Side-chain changes in a nanobody against Bartonella YgiN

The target was the quinol monooxygenase YgiN from Bartonella.

Target sequence: MIKVIAHFYIKPEFVEKTESLFKELVEKSRKEKGCISYELFEVQGDTGHMVFIETWKDKNALDAHSKTEHFVRIIDELTTMSYKEALVTVMTQKL

Starting nanobody, numbered sequentially along the chain: QWQLVESGGGLVQAGGSLRLSCTASGFDISKYIMGWYRQTAGNEREWVAFINHKGRTNYADSVKGRFTISRDNAKNTVYLQMNSLKPEDTAVYYCAALQIAFGRYSWGQGTPVTVSS

Predicted starting complex, target first:
């Protein structure tokens, strides 16, 4: 299993505008083959600091996710509305 | 094999301009978010600018209004136009192709820029 933790840092003026983009990304990603879980959190006390916690069956499922229309389009938009680069950690389950 | 090669760096007086180029080989930049980063000795690489698939841009506050990122997909090349340069812009500038789903960046070798006062 592959675990992903992805931090996005949305400019405060765009937090409301990005809500529908985040919702669509979560909803469509949950329907992908090999998506075990896909969740979005906002860090308490840190407006616009959004964290995806994702679990994928394998690397092939994550690779397929990276090429979907909804991923490419939505990440494209989020990057232009962020105040710093996303931080993404991809992890293999050990235990 | 993915390669990114930066060029156009050099020595320039404060208030001057430089245009950096980054030519890709082994992949099609039109499929990726592209960016510029810079690094001073002993520090982490600092984000400067992104350009997305549709040509929309985003800049770090420290360069906004002075720097312009652009892409020419037909030439497989990304540019950074740097105007009103300041001594604090002195750094090695790196081009990057972003594979965000994997947290991976493909980097060029860097091009040094020195801004003298």
């Amino acid at each position: 299993m592959i675990k992903v933790i992805a931090h996005f840092y949305i400019k405060p003026e765009f937090v409301e505008k990005t809500e529908s983009l985040f919702k669509e990304l979560v909803e469509k990603s949950r329907k992908e083959k090999g998506c075990i879980s896909y969740e979005l959190f906002e860090v308490q006390g840190d407006t616009g600091h959004m964290v995806f916690i994702e679990t994928w069956k394998d690397k092939n499922a994550l690779d397929a996710h990276s090429k979907t229309e909804h991923f490419v389009r939505i990440i494209d938009e989020l990057t232009t509305m962020s105040y710093k680069e996303a931080l993404v950690t991809v992890m293999t389950q050990k235990l | 094999q993915w390669q990114l090669v930066e060029s156009g760096g050099g020595l320039v007086q404060a208030g001057g301009s430089l245009r950096l180029s980054c030519t890709a080989s082994g992949f099609d930049i039109s499929k990726y978010i592209m960016g510029w980063y810079r690094q001073t000795a002993g520090n982490e690489r600092e984000w400067v600018a992104f350009i997305n698939h549709k040509g929309r841009t985003n800049y770090a506050d420290s360069v906004k209004g002075r720097f312009t990122i652009s892409r020419d997909n037909a030439k497989n090349t990304v540019y950074l136009q740097m105007n009103s340069l300041k001594p604090e812009d002195t750094a090695v500038y790196y081009c990057a192709a972003l594979q965000i789903a994997f947290g991976r960046y493909s980097w060029g070798q860097g091009t040094p820029v020195t801004v003298s006062s």

All structures and binding outcomes described here were computed rather than measured.

The first mutant carried R56->E in the binder's CDR2 loop, and its predicted binding was improved. R56 had formed a salt bridge with the target's E77, whereas E56 only grazed the target's T80. Giving up a pair of opposite charges would normally be a cost, so these contacts did not explain the gain. The mutant became the running best.

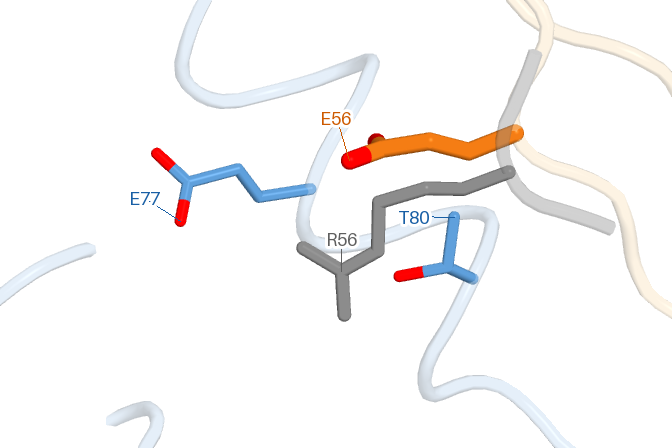
R56->E beside target residues E77 and T80, with the old side chain in gray, the new one in orange and the target's residues in blue. Each close-up shows one of several predicted models, with close polar atoms joined by dashes; the text goes by what most predictions agree on, which may be fewer bonds.

N58->H, also in CDR2, greatly reduced predicted binding. N58 had hydrogen-bonded to the target's K11 and to the backbone at T79 and S82, while resting against T80. With histidine, the model could not place the binder reliably. A compact amide can donate and accept hydrogen bonds at once, and the bulkier ring probably could not reproduce that geometry.

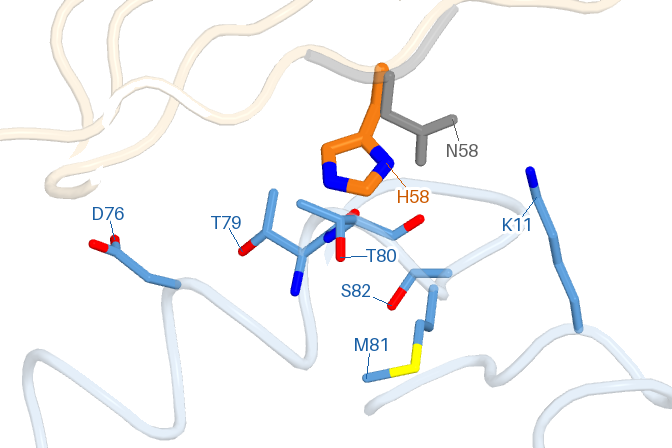
N58->H laid onto the earlier design's pose, with target residues K11, D76, T79, T80, M81 and S82.

In CDR3, I100->F gave a lower predicted affinity. The isoleucine had leaned on I75 in a target helix, and the phenylalanine kept that contact while also reaching the target's F8 and A86. Touching more of the target did not mean fitting it better, perhaps because the rigid ring suited the available space less well.

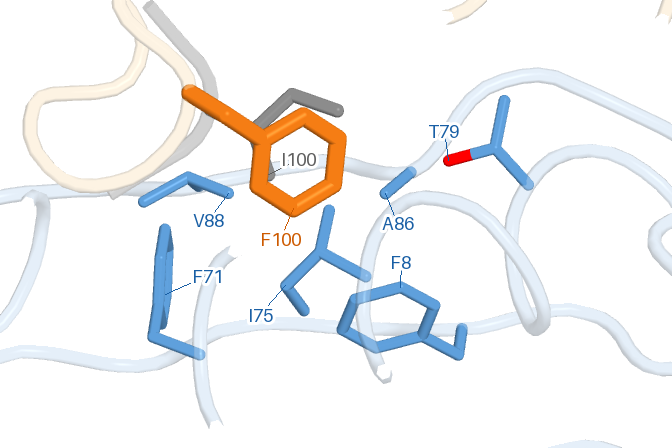
I100->F among target residues F8, F71, I75, T79, A86 and V88.

With H53->F in CDR2, predicted affinity was far lower. H53 had lain against the target's V72 and D76, hydrogen-bonding to D76 through both its backbone and its side chain. The mutant had no trustworthy bound arrangement. Phenylalanine offers a ring with no polar atoms, which likely made it a poor neighbour for the aspartate.

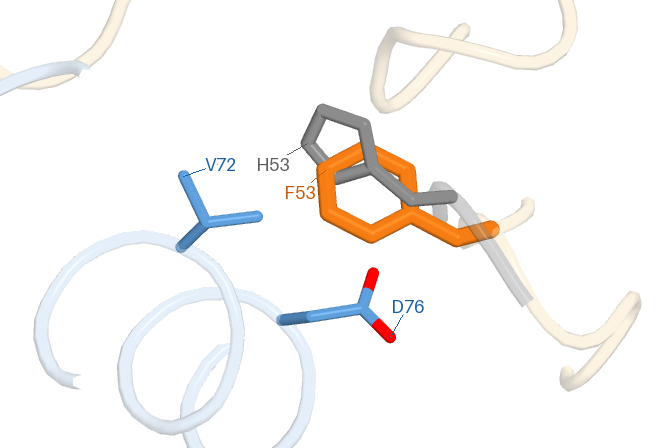
H53->F with target residues V72 and D76.

At the same position, H53->K sharply reduced predicted binding. The position of the binder was again uncertain, leaving no reliable contacts to compare with those of histidine. Lysine could in principle pair with the target's D76, but a positive charge alone was apparently not enough. H53 stayed.

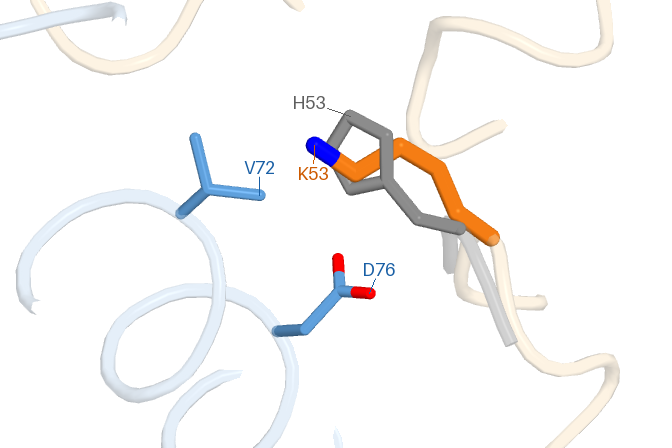
H53->K beside target residues V72 and D76.

The CDR2 change F50->L greatly improved predicted binding. F50 had contacted the target's T79 and E85, while the smaller leucine touched only T79. Elsewhere, the binder's Y105 gained a hydrogen bond to E85. One reading is that removing the ring gave this acidic group room to meet a polar partner. L50 joined E56 in the running best.

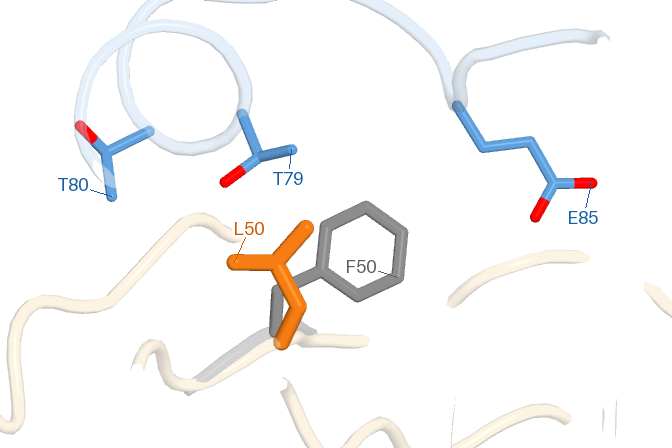
F50->L with target residues T79, T80 and E85.

Next came Y105->K in CDR3, and predicted affinity was higher. The tyrosine's hydrogen bond to E85, in a target loop, gave way to a salt bridge from the lysine. The binder's I33 lost its contact with the target's T79, but the added charge attraction seemed to outweigh that. The running best now carried E56, L50 and K105.

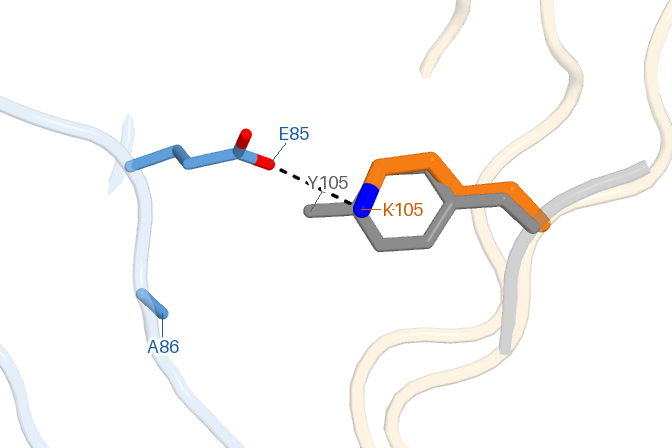
Y105->K near target residues E85 and A86.

T57->S in CDR2 left predicted binding essentially unchanged. Threonine and serine each only brushed the target's T80, so the methyl group that distinguishes them probably had little to do at the interface. The change was not carried forward.

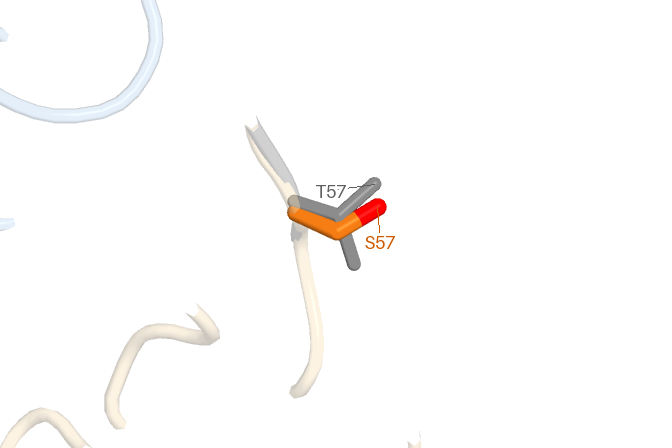
T57->S, with no target residue near enough to be drawn.

Predicted binding of the CDR3 mutant K105->Q was reduced. Where lysine had formed a salt bridge with the target's E85, the neutral glutamine scarcely reached it. A contact gained between the binder's F102 and the target's S66 did not make up the difference. Together with the tyrosine comparison, this suggested that position 105 benefited from positive charge beyond simple polarity.

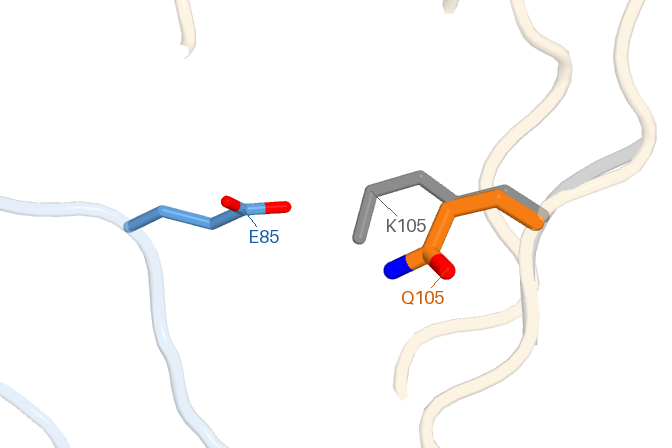
K105->Q beside target residue E85.

The mutant with I100->Q in CDR3 had a much lower predicted affinity. Both side chains lay against the target's I75, so no lost partner accounted for the result. The surroundings were largely nonpolar, however, and an amide placed there may have given up water without finding replacement hydrogen bonds.

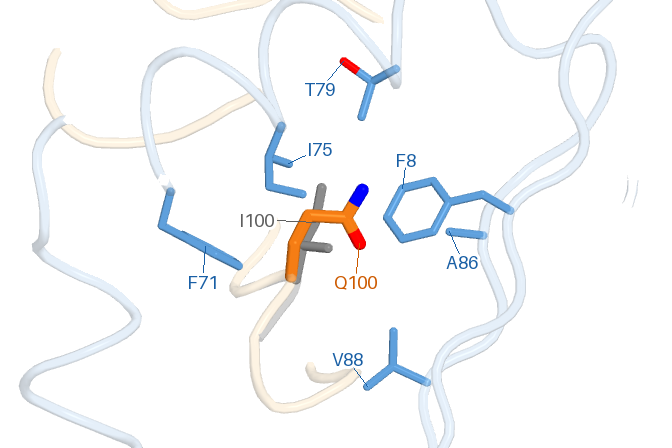
I100->Q among target residues F8, F71, I75, T79, A86 and V88.

Back in CDR2, L50->D reduced predicted binding. Leucine had sat against the target's T79, which aspartate hardly touched. The loss of nonpolar contact was a plausible cause, and a negative charge in the neighbourhood of the target's E85 may have added to it.

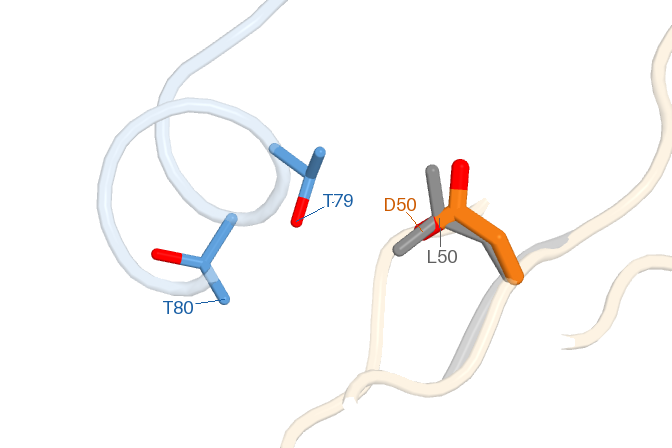
L50->D with target residues T79 and T80.

When CDR3 carried F102->R, predicted affinity was lower. The phenylalanine had covered L62 and D63 on a target helix. Arginine replaced that packing with a salt bridge to D63, but also brought its charge close to the target's positive K59. Repulsion and the lost ring contact together probably cost more than the bridge supplied.

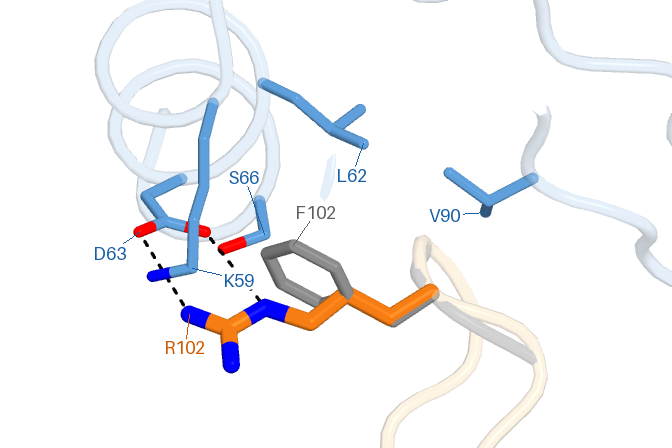
F102->R among target residues K59, L62, D63, S66 and V90.

For N58->L in CDR2, predicted binding was reduced. Leucine's side chain could not make the asparagine's hydrogen bonds to the target's K11, T79 and S82, and it settled against S82, Y83 and K84 instead. Neighbouring contacts shifted too. The binder's L50 traded target T79 for E85, its N52 gained a hydrogen bond to T79, and its E56 closed in on T80. The binder's H53 lost its backbone hydrogen bond to target D76, and framework residue K64 no longer sat near the like-charged target K11. The new contacts apparently did not repay the lost hydrogen bonds.

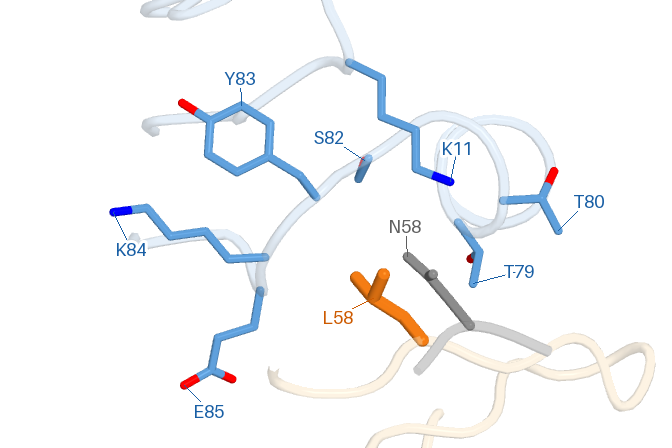
N58->L with target residues K11, T79, T80, S82, Y83, K84 and E85.

E56->R restored the starting residue in CDR2, and predicted binding was about unchanged. A glancing contact with the target's T80 was exchanged for the original salt bridge to E77. Glutamate's earlier advantage was thus not evident with L50 and K105 present, and in neither comparison did the bridge bring a net benefit. The running best kept E56.

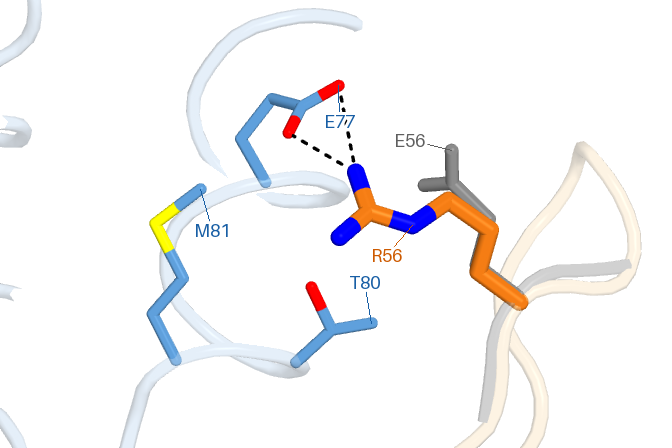
E56->R near target residues E77, T80 and M81.

A101->M in CDR3 led to a far lower predicted affinity. Alanine had tucked against the target's S66 and F71. Methionine reached L62 and H65 as well, but the binder's H53 lost contact with the target's V72. The longer side chain may have acted as a wedge, disturbing the fit of another loop.

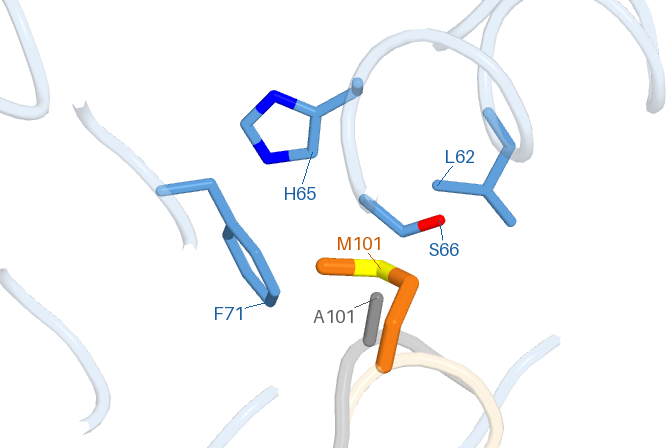
A101->M among target residues L62, H65, S66 and F71.

With L50->W in CDR2, predicted binding was reduced. Tryptophan kept the contact with the target's T79 and added E85, while the binder's I33 regained T79. This resembled the arrangement with phenylalanine. Both aromatic residues pressed on E85 and both fared worse than leucine, consistent with a large ring crowding that glutamate.

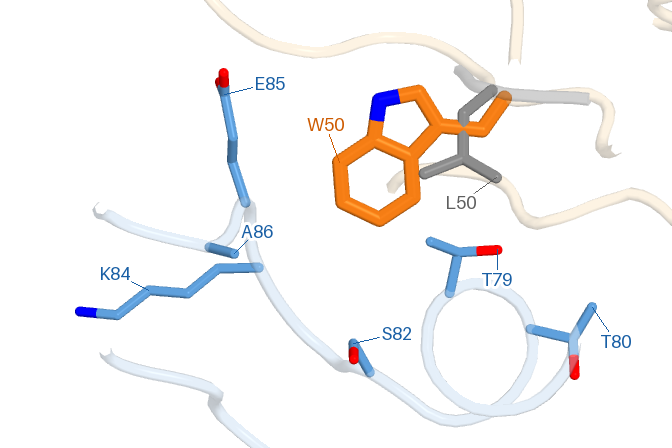
L50->W with target residues T79, T80, S82, K84, E85 and A86.

The CDR2 mutant H53->R showed roughly unchanged predicted binding. Arginine preserved the packing against the target's V72 and D76 and the backbone hydrogen bond to D76, and made a salt bridge in place of histidine's side-chain hydrogen bond. The binder's I33 also touched the target's T79 again. Histidine and arginine both have flat groups that donate hydrogen bonds, a combination missing from phenylalanine and lysine, which may explain the pattern. H53 was retained.

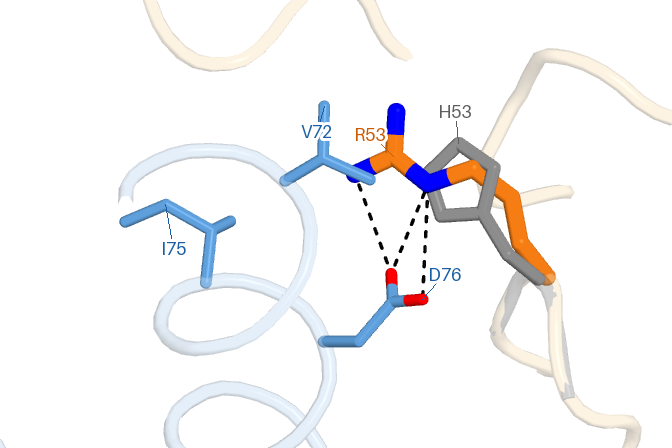
H53->R beside target residues V72, I75 and D76.

A101->L in CDR3 strongly reduced predicted binding. Leucine added the target's L62 to alanine's contacts with S66 and F71, but the binder's H53 came away from target V72 and its F102 from target D63. As with methionine, extra bulk here seemed to unseat other parts of the interface.

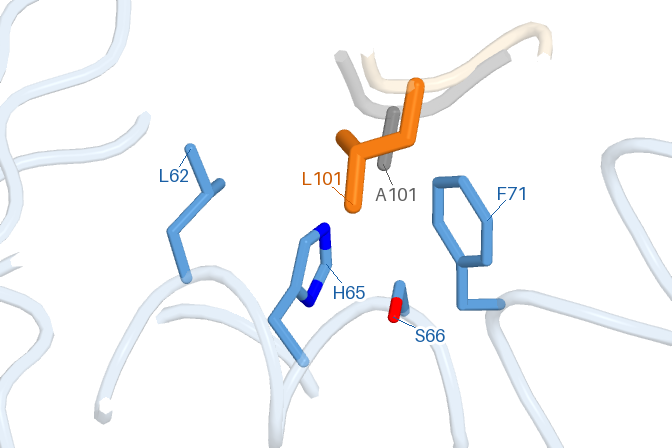
A101->L among target residues L62, H65, S66 and F71.

The best design overall combined F50->L, R56->E and Y105->K. Its predicted binding was greatly improved over the start, and its interface was modelled with confidence.

Final sequence: QWQLVESGGGLVQAGGSLRLSCTASGFDISKYIMGWYRQTAGNEREWVALINHKGETNYADSVKGRFTISRDNAKNTVYLQMNSLKPEDTAVYYCAALQIAFGRKSWGQGTPVTVSS

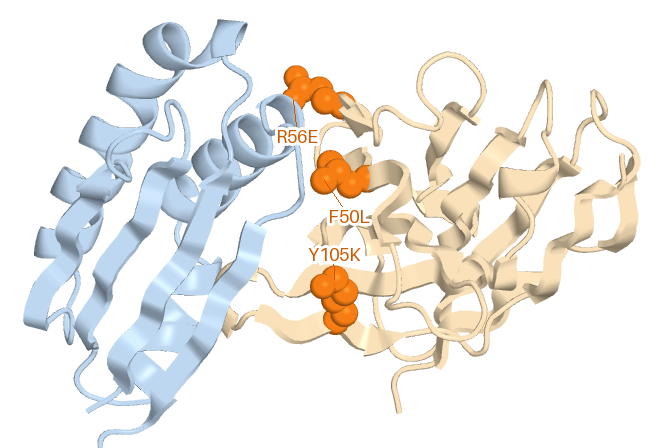
The whole final complex, with the target in pale blue, the binder in pale orange and the side chains that differ from the start as orange spheres.

Against this target, the predictions favored precisely shaped polar residues in CDR2. Asparagine suited position 58, where it bonded to the target's K11 and nearby backbone, and histidine or arginine suited position 53, facing the target's D76. Position 50 did best with a medium-sized nonpolar leucine against target T79. In CDR3, they favored isoleucine at 100 against target I75, a small alanine at 101 against S66 and F71, phenylalanine at 102 over L62 and D63, and a positive lysine at 105 paired with E85. The binder's N52 also engaged target D76 and T80, and its framework residues Y37 and W47 met E85 and K84 respectively, though none of these was varied. Positions 56 and 57 appeared more tolerant.

The predictions argued against aromatic or acidic residues at 50, phenylalanine or lysine at 53, histidine or leucine at 58, an amide or a ring at 100, added bulk at 101 and arginine at 102. They favored a new contact or salt bridge only where it also appeared to suit the shape and charge of its surroundings.